The starting design is a 79-residue helical minibinder directed at the bacterial addiction module toxin RelE.

Target sequence: MHILTIILVRMTDKRFHLIYDTEFVVQMRSIERKYHSLIRETIEQQLVLEPDVETHNRKQLVRATTFGARWELRFDANNEFRLFYSIYPEKAEVHILAIGIKVRERLYIGGKEVKL

Starting binder sequence: MLSLKEYMKIYEKAKKKRDKEPEGSGRFEALYKTMMKTFDKFFKEAKRMLKEGEKVSEEDIENLIEMIKFLYPSFLDNL

Predicted starting complex, target first:
Amino acid sequence: MHILTIILVRMTDKRFHLIYDTEFVVQMRSIERKYHSLIRETIEQQLVLEPDVETHNRKQLVRATTFGARWELRFDANNEFRLFYSIYPEKAEVHILAIGIKVRERLYIGGKEVKL
Amino acid sequence: MLSLKEYMKIYEKAKKKRDKEPEGSGRFEALYKTMMKTFDKFFKEAKRMLKEGEKVSEEDIENLIEMIKFLYPSFLDNL
């Protein structure tokens, strides 16, 4: 099987729709606007294809969060962003549930410290 | 319907314009979406060509890989 065929099949089989929860949109308001483009681009770059494959940036959570997330996307800029999502393979959907930032080992979502 | 090379020209033009925009600006984001939409059309056309037995050139394959590396940087790490 040629490399082109492998690429086309895998991209077709792993393509997901991104569904943004309303709480994510609200939580983005607590993050400086200069980071909004980075956050949205990273979500598209990392989660449209193979969101269910662990990488350095994508990790499955041991337990679901109280807001229902089973996965975490870490993207390291100076601000240590954490994106929380869940995957529904039957619908080919990724639900973007929450966005947070780690400051000195503490996670903040919507400006409030959260313990996972 | 455009050819793969025509889609690549559109993608490259959008990327050049985007490189000149301030990060986080409305234009910067709109041009990224243009690149994504153009890639989707390229991808669909390449898939159609493969299904119907049409040959995809080495240049077109290199262009596909270049776009994937930019838009989905971790995808090719697992191949």

All structures and outcomes here come from computation, and none has been checked by experiment.

The binder's second helix lies along the target: Phe39, Phe43 and Leu50 cover the target's Thr5, Leu8 and Met11, while Glu29 and Tyr32 reach Ser37 and Glu41. From the binder's C-terminal loop, Tyr72, Pro73, Phe75, Leu76 and Leu79 meet the target's N-terminal helix and the region around Gln45 and Leu49. Salt bridges join binder Arg18 to target Glu41 and binder Asp40 to target Arg15. Each variant is built on the incumbent, the best design so far, and compared with it.

## Glu29Leu

With Glu29Leu, the binder is predicted to grip the target less well. Glu29, in helix 2, rests against the target's Ser37, whereas the leucine variant has no reliable pose. A polar side chain may suit this spot better than a hydrocarbon.

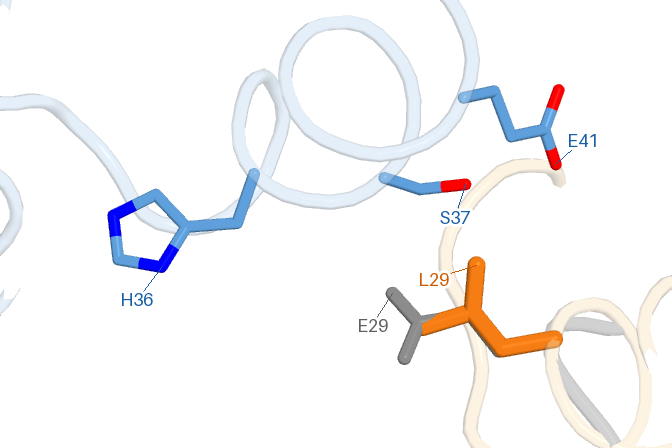
Glu29Leu overlaid on the earlier pose near target His36, Ser37 and Glu41, with the old side chain gray, the new one orange and target residues blue. The close-ups each come from a single predicted structure, whose polar contacts are dashed; the text counts only contacts that most of the models share.

## Ala46Ser

Here we examine Ala46Ser, which leaves predicted binding essentially unaffected. In helix 2, alanine grazes the target's Leu8 and serine packs against it; binder Glu29 also gains a salt bridge to target Arg40. A hydroxyl probably offers leucine little, and the incumbent stays.

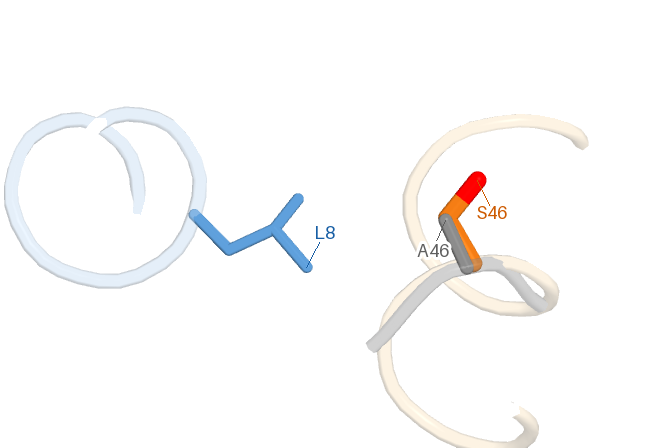
Ala46Ser beside target Leu8.

## Pro73Leu

For Pro73Leu, computed affinity falls far below the incumbent's. Pro73 sits against the target's Gln45, and without it the model cannot place the binder with confidence. Proline's ring restricts the backbone, so it may shape the C-terminal loop for binding.

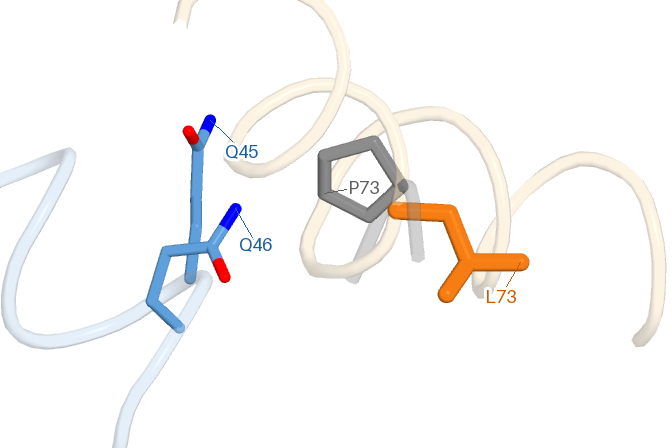
Pro73Leu overlaid on the earlier pose, near target Gln45 and Gln46.

## Phe75Leu

Modelled binding by the Phe75Leu variant trails the incumbent's. The binder's Phe75 spans the target's Arg10, Met11, Leu49 and Glu50, while the variant's pose is uncertain. Leucine is also hydrophobic, but may be too small to bridge these residues.

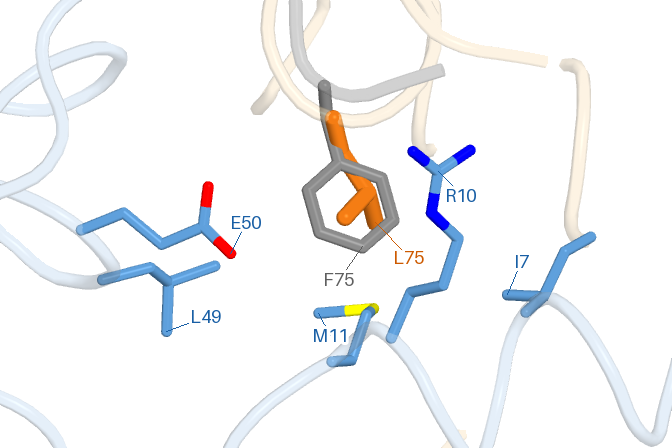
Phe75Leu among target Ile7, Arg10, Met11, Leu49 and Glu50.

## Phe39Leu/Leu76Pro

With Phe39Leu/Leu76Pro, the expected grip is much weaker. Binder Phe39 covers target Met11 and binder Leu76 meets target Ile7; no dependable pose survives their replacement. Lost hydrophobic surface or a distorted loop could be responsible, and the pair cannot tell us which.

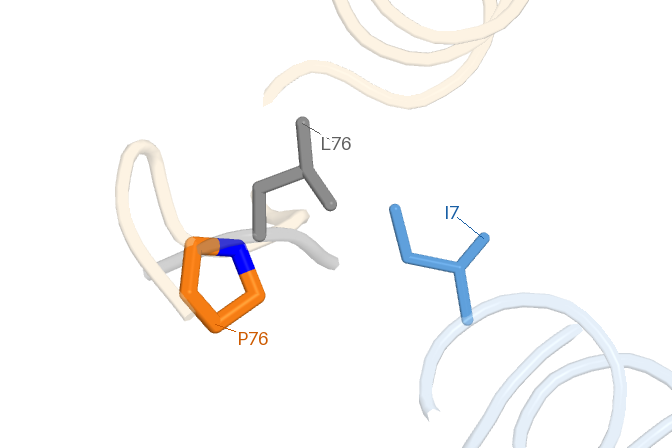
Leu76Pro overlaid on the earlier pose, beside target Ile7.

## Lys33Phe

Next is Lys33Phe, which enhances predicted binding. Lysine makes no lasting contact from this helix 2 position, but phenylalanine lies against the target's Leu38 and Glu41, plausibly burying nonpolar surface on both.

The pose also shifts. Binder Phe28 reaches target His56, and binder Met36 meets target Gln45 and Gln46, while the original contacts of the binder's Arg18, Glu29 and Tyr32 are lost. This variant becomes the incumbent.

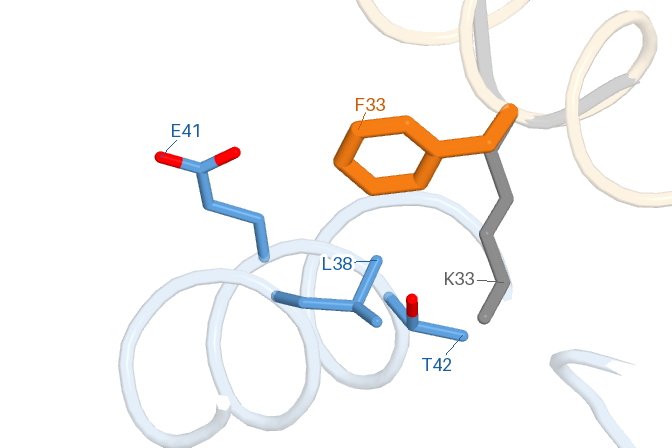
Lys33Phe near target Leu38, Glu41 and Thr42, with the old binder overlaid on the new pose.

## Glu29Asn/Met36Phe

For Glu29Asn/Met36Phe, computed affinity improves on the incumbent's. In the shifted pose, Glu29 hydrogen-bonds to the backbone of target Asp76. Asparagine keeps that bond, packs against Asp76 and adds a hydrogen bond to target Asn79; a neutral amide may fit better beside an acid. Phe36 takes over methionine's contacts with target Gln45 and Gln46, and binder Tyr32 picks up target Asn57. Both mutations carry forward, though their contributions cannot be separated.

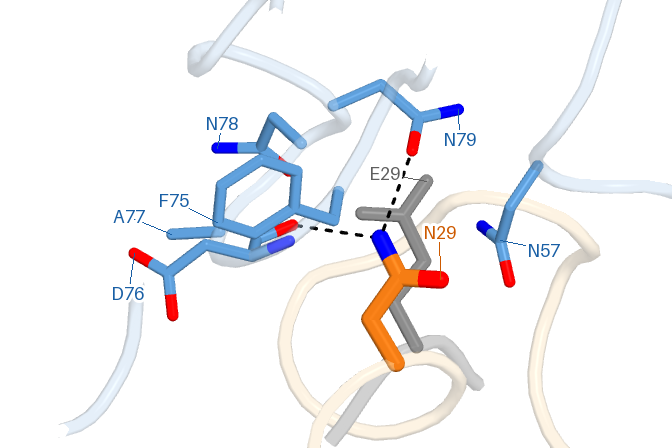
Glu29Asn near target Asn57, Asp76, Asn78 and Asn79.

## Ser74Arg

Predicted binding by the Ser74Arg variant falls short of the incumbent's. This loop position keeps its backbone hydrogen bond to target Glu50, and arginine adds contact with target Val53. However, binder Asn29 loses target Asp76 and Asn79, suggesting that a local gain can unsettle the far end of the interface.

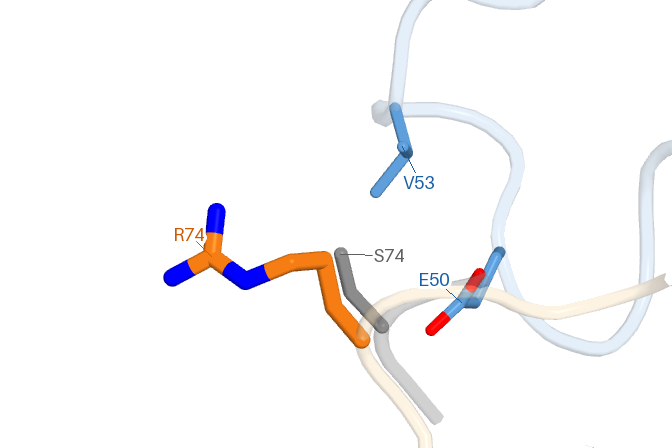
Ser74Arg beside target Glu50 and Val53.

## Arg18Met/Glu23Gly

With Arg18Met/Glu23Gly, the binder is expected to hold the target far less well. Arg18, in helix 1, only brushes the target's His56, but Glu23, in the following loop, packs against it and forms a hydrogen bond. The variant has no trustworthy pose. Glycine's missing side chain is a plausible cause, though methionine may contribute.

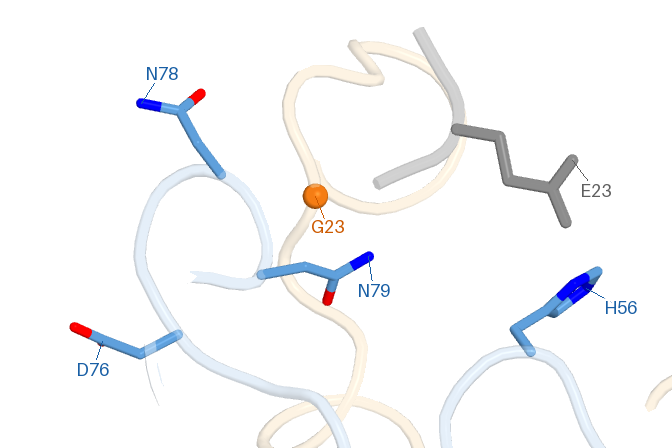
Glu23Gly overlaid on the earlier pose, near target His56, Asp76, Asn78 and Asn79.

## Glu23Asn/Tyr32Phe

Consider Glu23Asn/Tyr32Phe, which sharply diminishes modelled binding. The shorter Asn23 scarcely reaches target His56 and loses the hydrogen bond, while Phe32 meets target Asn57 as tyrosine does. Both variants that replace Glu23 fare poorly, which suggests its reach and charge matter, but neither isolates it.

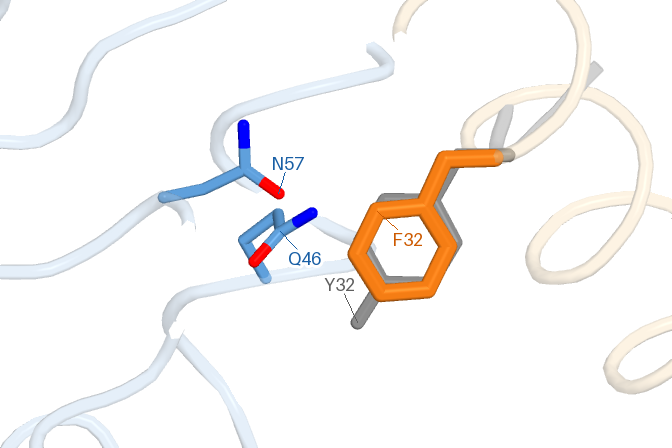
Tyr32Phe near target Gln46 and Asn57.

## Leu64Met/Leu79Arg

For Leu64Met/Leu79Arg, predicted affinity drops far below the incumbent's. In helix 3, Met64 turns leucine's glancing contact with target Leu4 and Ile7 into proper packing. At the C-terminus, Arg79 gives up leucine's hold on target Ile6 and Arg10 and only skims target Lys14. A positive charge seems ill suited to these basic neighbors, although the mutations are not tested separately.

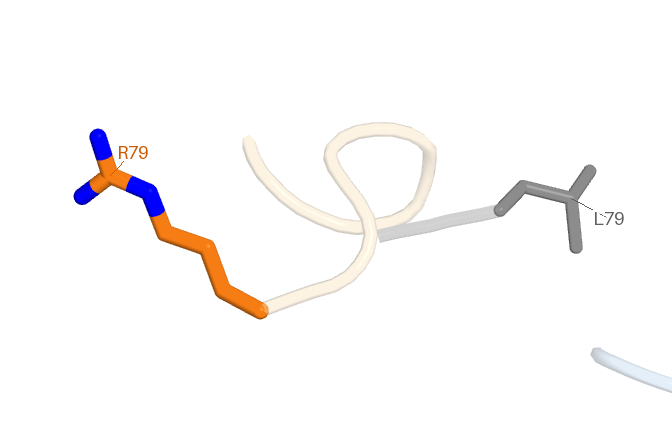
Leu79Arg with the old binder overlaid on the new pose and no target residue close enough to draw.

## Lys37Arg

Computed binding by the Lys37Arg variant resembles the incumbent's. Either side chain forms a salt bridge from helix 2 to target Glu41, so the charge seems to matter more than its shape. Lys37 stays.

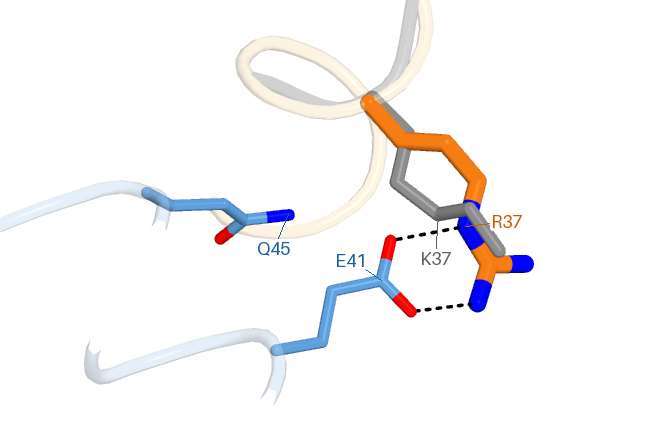
Lys37Arg near target Glu41 and Gln45.

## Phe43His/Phe75His

With Phe43His/Phe75His, the predicted grip weakens greatly. His43 keeps target Met11 but loses Leu8. His75 retains the backbone hydrogen bonds to target Arg10 and Glu50 and adds another bond to Arg10, yet loses Leu49. Polar rings may be poor partners for this hydrophobic surface, though neither mutation can be blamed alone.

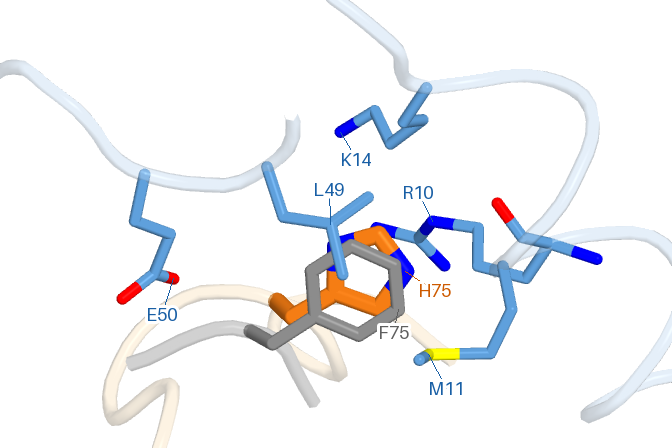
Phe75His among target Arg10, Met11, Lys14, Leu49 and Glu50.

## Phe33Ile/Phe43Tyr

Here we examine Phe33Ile/Phe43Tyr, and expected binding is reduced. Ile33 leaves the target's Leu38, Glu41 and Gln45 for the target's Phe75, while Tyr43 still covers target Leu8 and Met11. Binder Asn29 also loses both hydrogen bonds. The contacts point toward the missing ring at 33, without ruling out the new hydroxyl at 43.

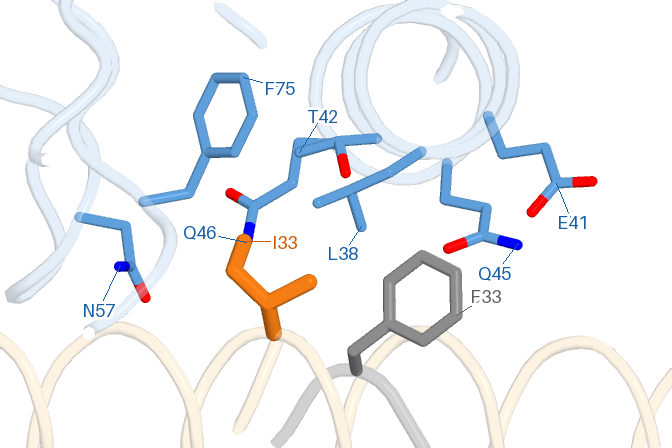
Phe33Ile near target Leu38, Glu41, Gln45 and Phe75.

## Phe36Tyr/Ile68Lys

For Phe36Tyr/Ile68Lys, modelled affinity is far lower than the incumbent's. Phe36 lies on target Gln45 and Gln46, and Ile68, in helix 3, on target Met11; the variant cannot be placed reliably. Burying lysine's charge beside methionine would be costly, but tyrosine's hydroxyl may also fit badly.

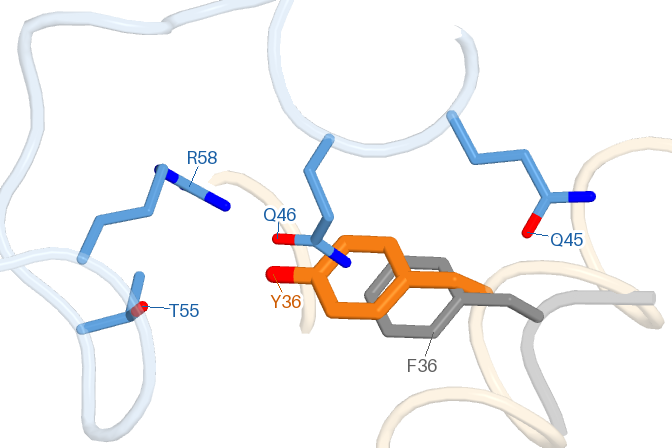
Phe36Tyr overlaid near target Gln45, Gln46, Thr55 and Arg58.

## Asn29Trp

Predicted binding by the Asn29Trp variant lags behind the incumbent's. Tryptophan packs against the target's Asn57, Phe75 and Asp76 but forfeits both of asparagine's hydrogen bonds, and binder Tyr32 loses target Asn57. As with leucine earlier, hydrophobic bulk appears a poor substitute for polarity here.

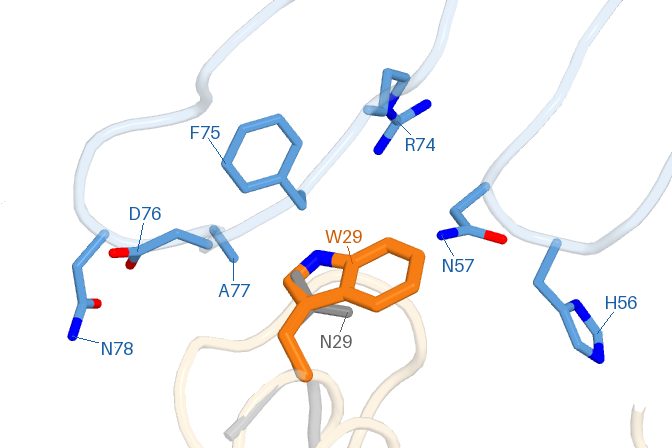
Asn29Trp near target His56, Asn57, Phe75 and Asp76.

## Phe43Pro

With Phe43Pro, the binder is predicted to grip the target better. Proline keeps target Met11 but loses Leu8. Elsewhere, binder Lys47 gains a hydrogen bond to target Thr12, Tyr32 reaches target His56 and Leu76 meets target Ile7, while Leu50 and Ile68 lose target Leu8 and Met11, respectively. Proline usually disrupts helices, and its own contacts do not explain the gain; it may bend helix 2 into a better fit. The mutation is kept.

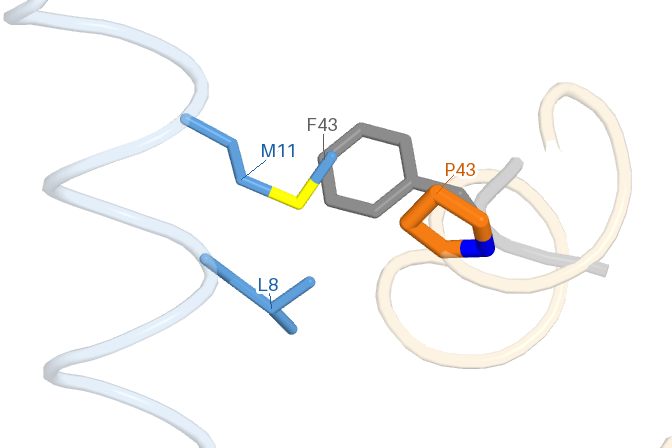
Phe43Pro beside target Leu8 and Met11.

## What the predictions favor

The best design carries Glu29Asn/Lys33Phe/Met36Phe/Phe43Pro. Its predicted binding is far better than the starting design's, and its interface is modelled with confidence.

Final binder sequence: MLSLKEYMKIYEKAKKKRDKEPEGSGRFNALYFTMFKTFDKFPKEAKRMLKEGEKVSEEDIENLIEMIKFLYPSFLDNL

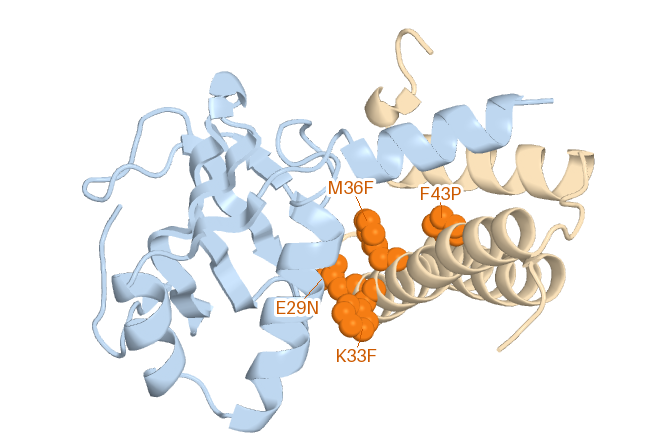
The final complex, with the target pale blue, the binder pale orange and side chains that differ from the start as orange spheres.

Against the target's N-terminal helix, from Leu4 to Met11, the predictions favor nonpolar binder side chains such as Phe39, Leu76 and Leu79, with proline preferred to phenylalanine at 43. The binder's C-terminal loop does best with Pro73, a small Ser74 and Phe75, whose ring bridges target Met11 and Leu49. Along helix 2, the favored arrangement puts phenylalanines at 33 and 36 over target Leu38, Glu41, Gln45 and Gln46, and either lysine or arginine at 37 opposite Glu41. The target's loops suit polar partners: Glu23 for His56, and Asn29 for Asp76 and Asn79.

The predictions disfavor hydrophobic bulk at binder position 29 and replacing the ring at 75 with leucine. On the less certain evidence of paired mutations, they also argue against shortening residue 23 or placing positive charges at 68 and 79.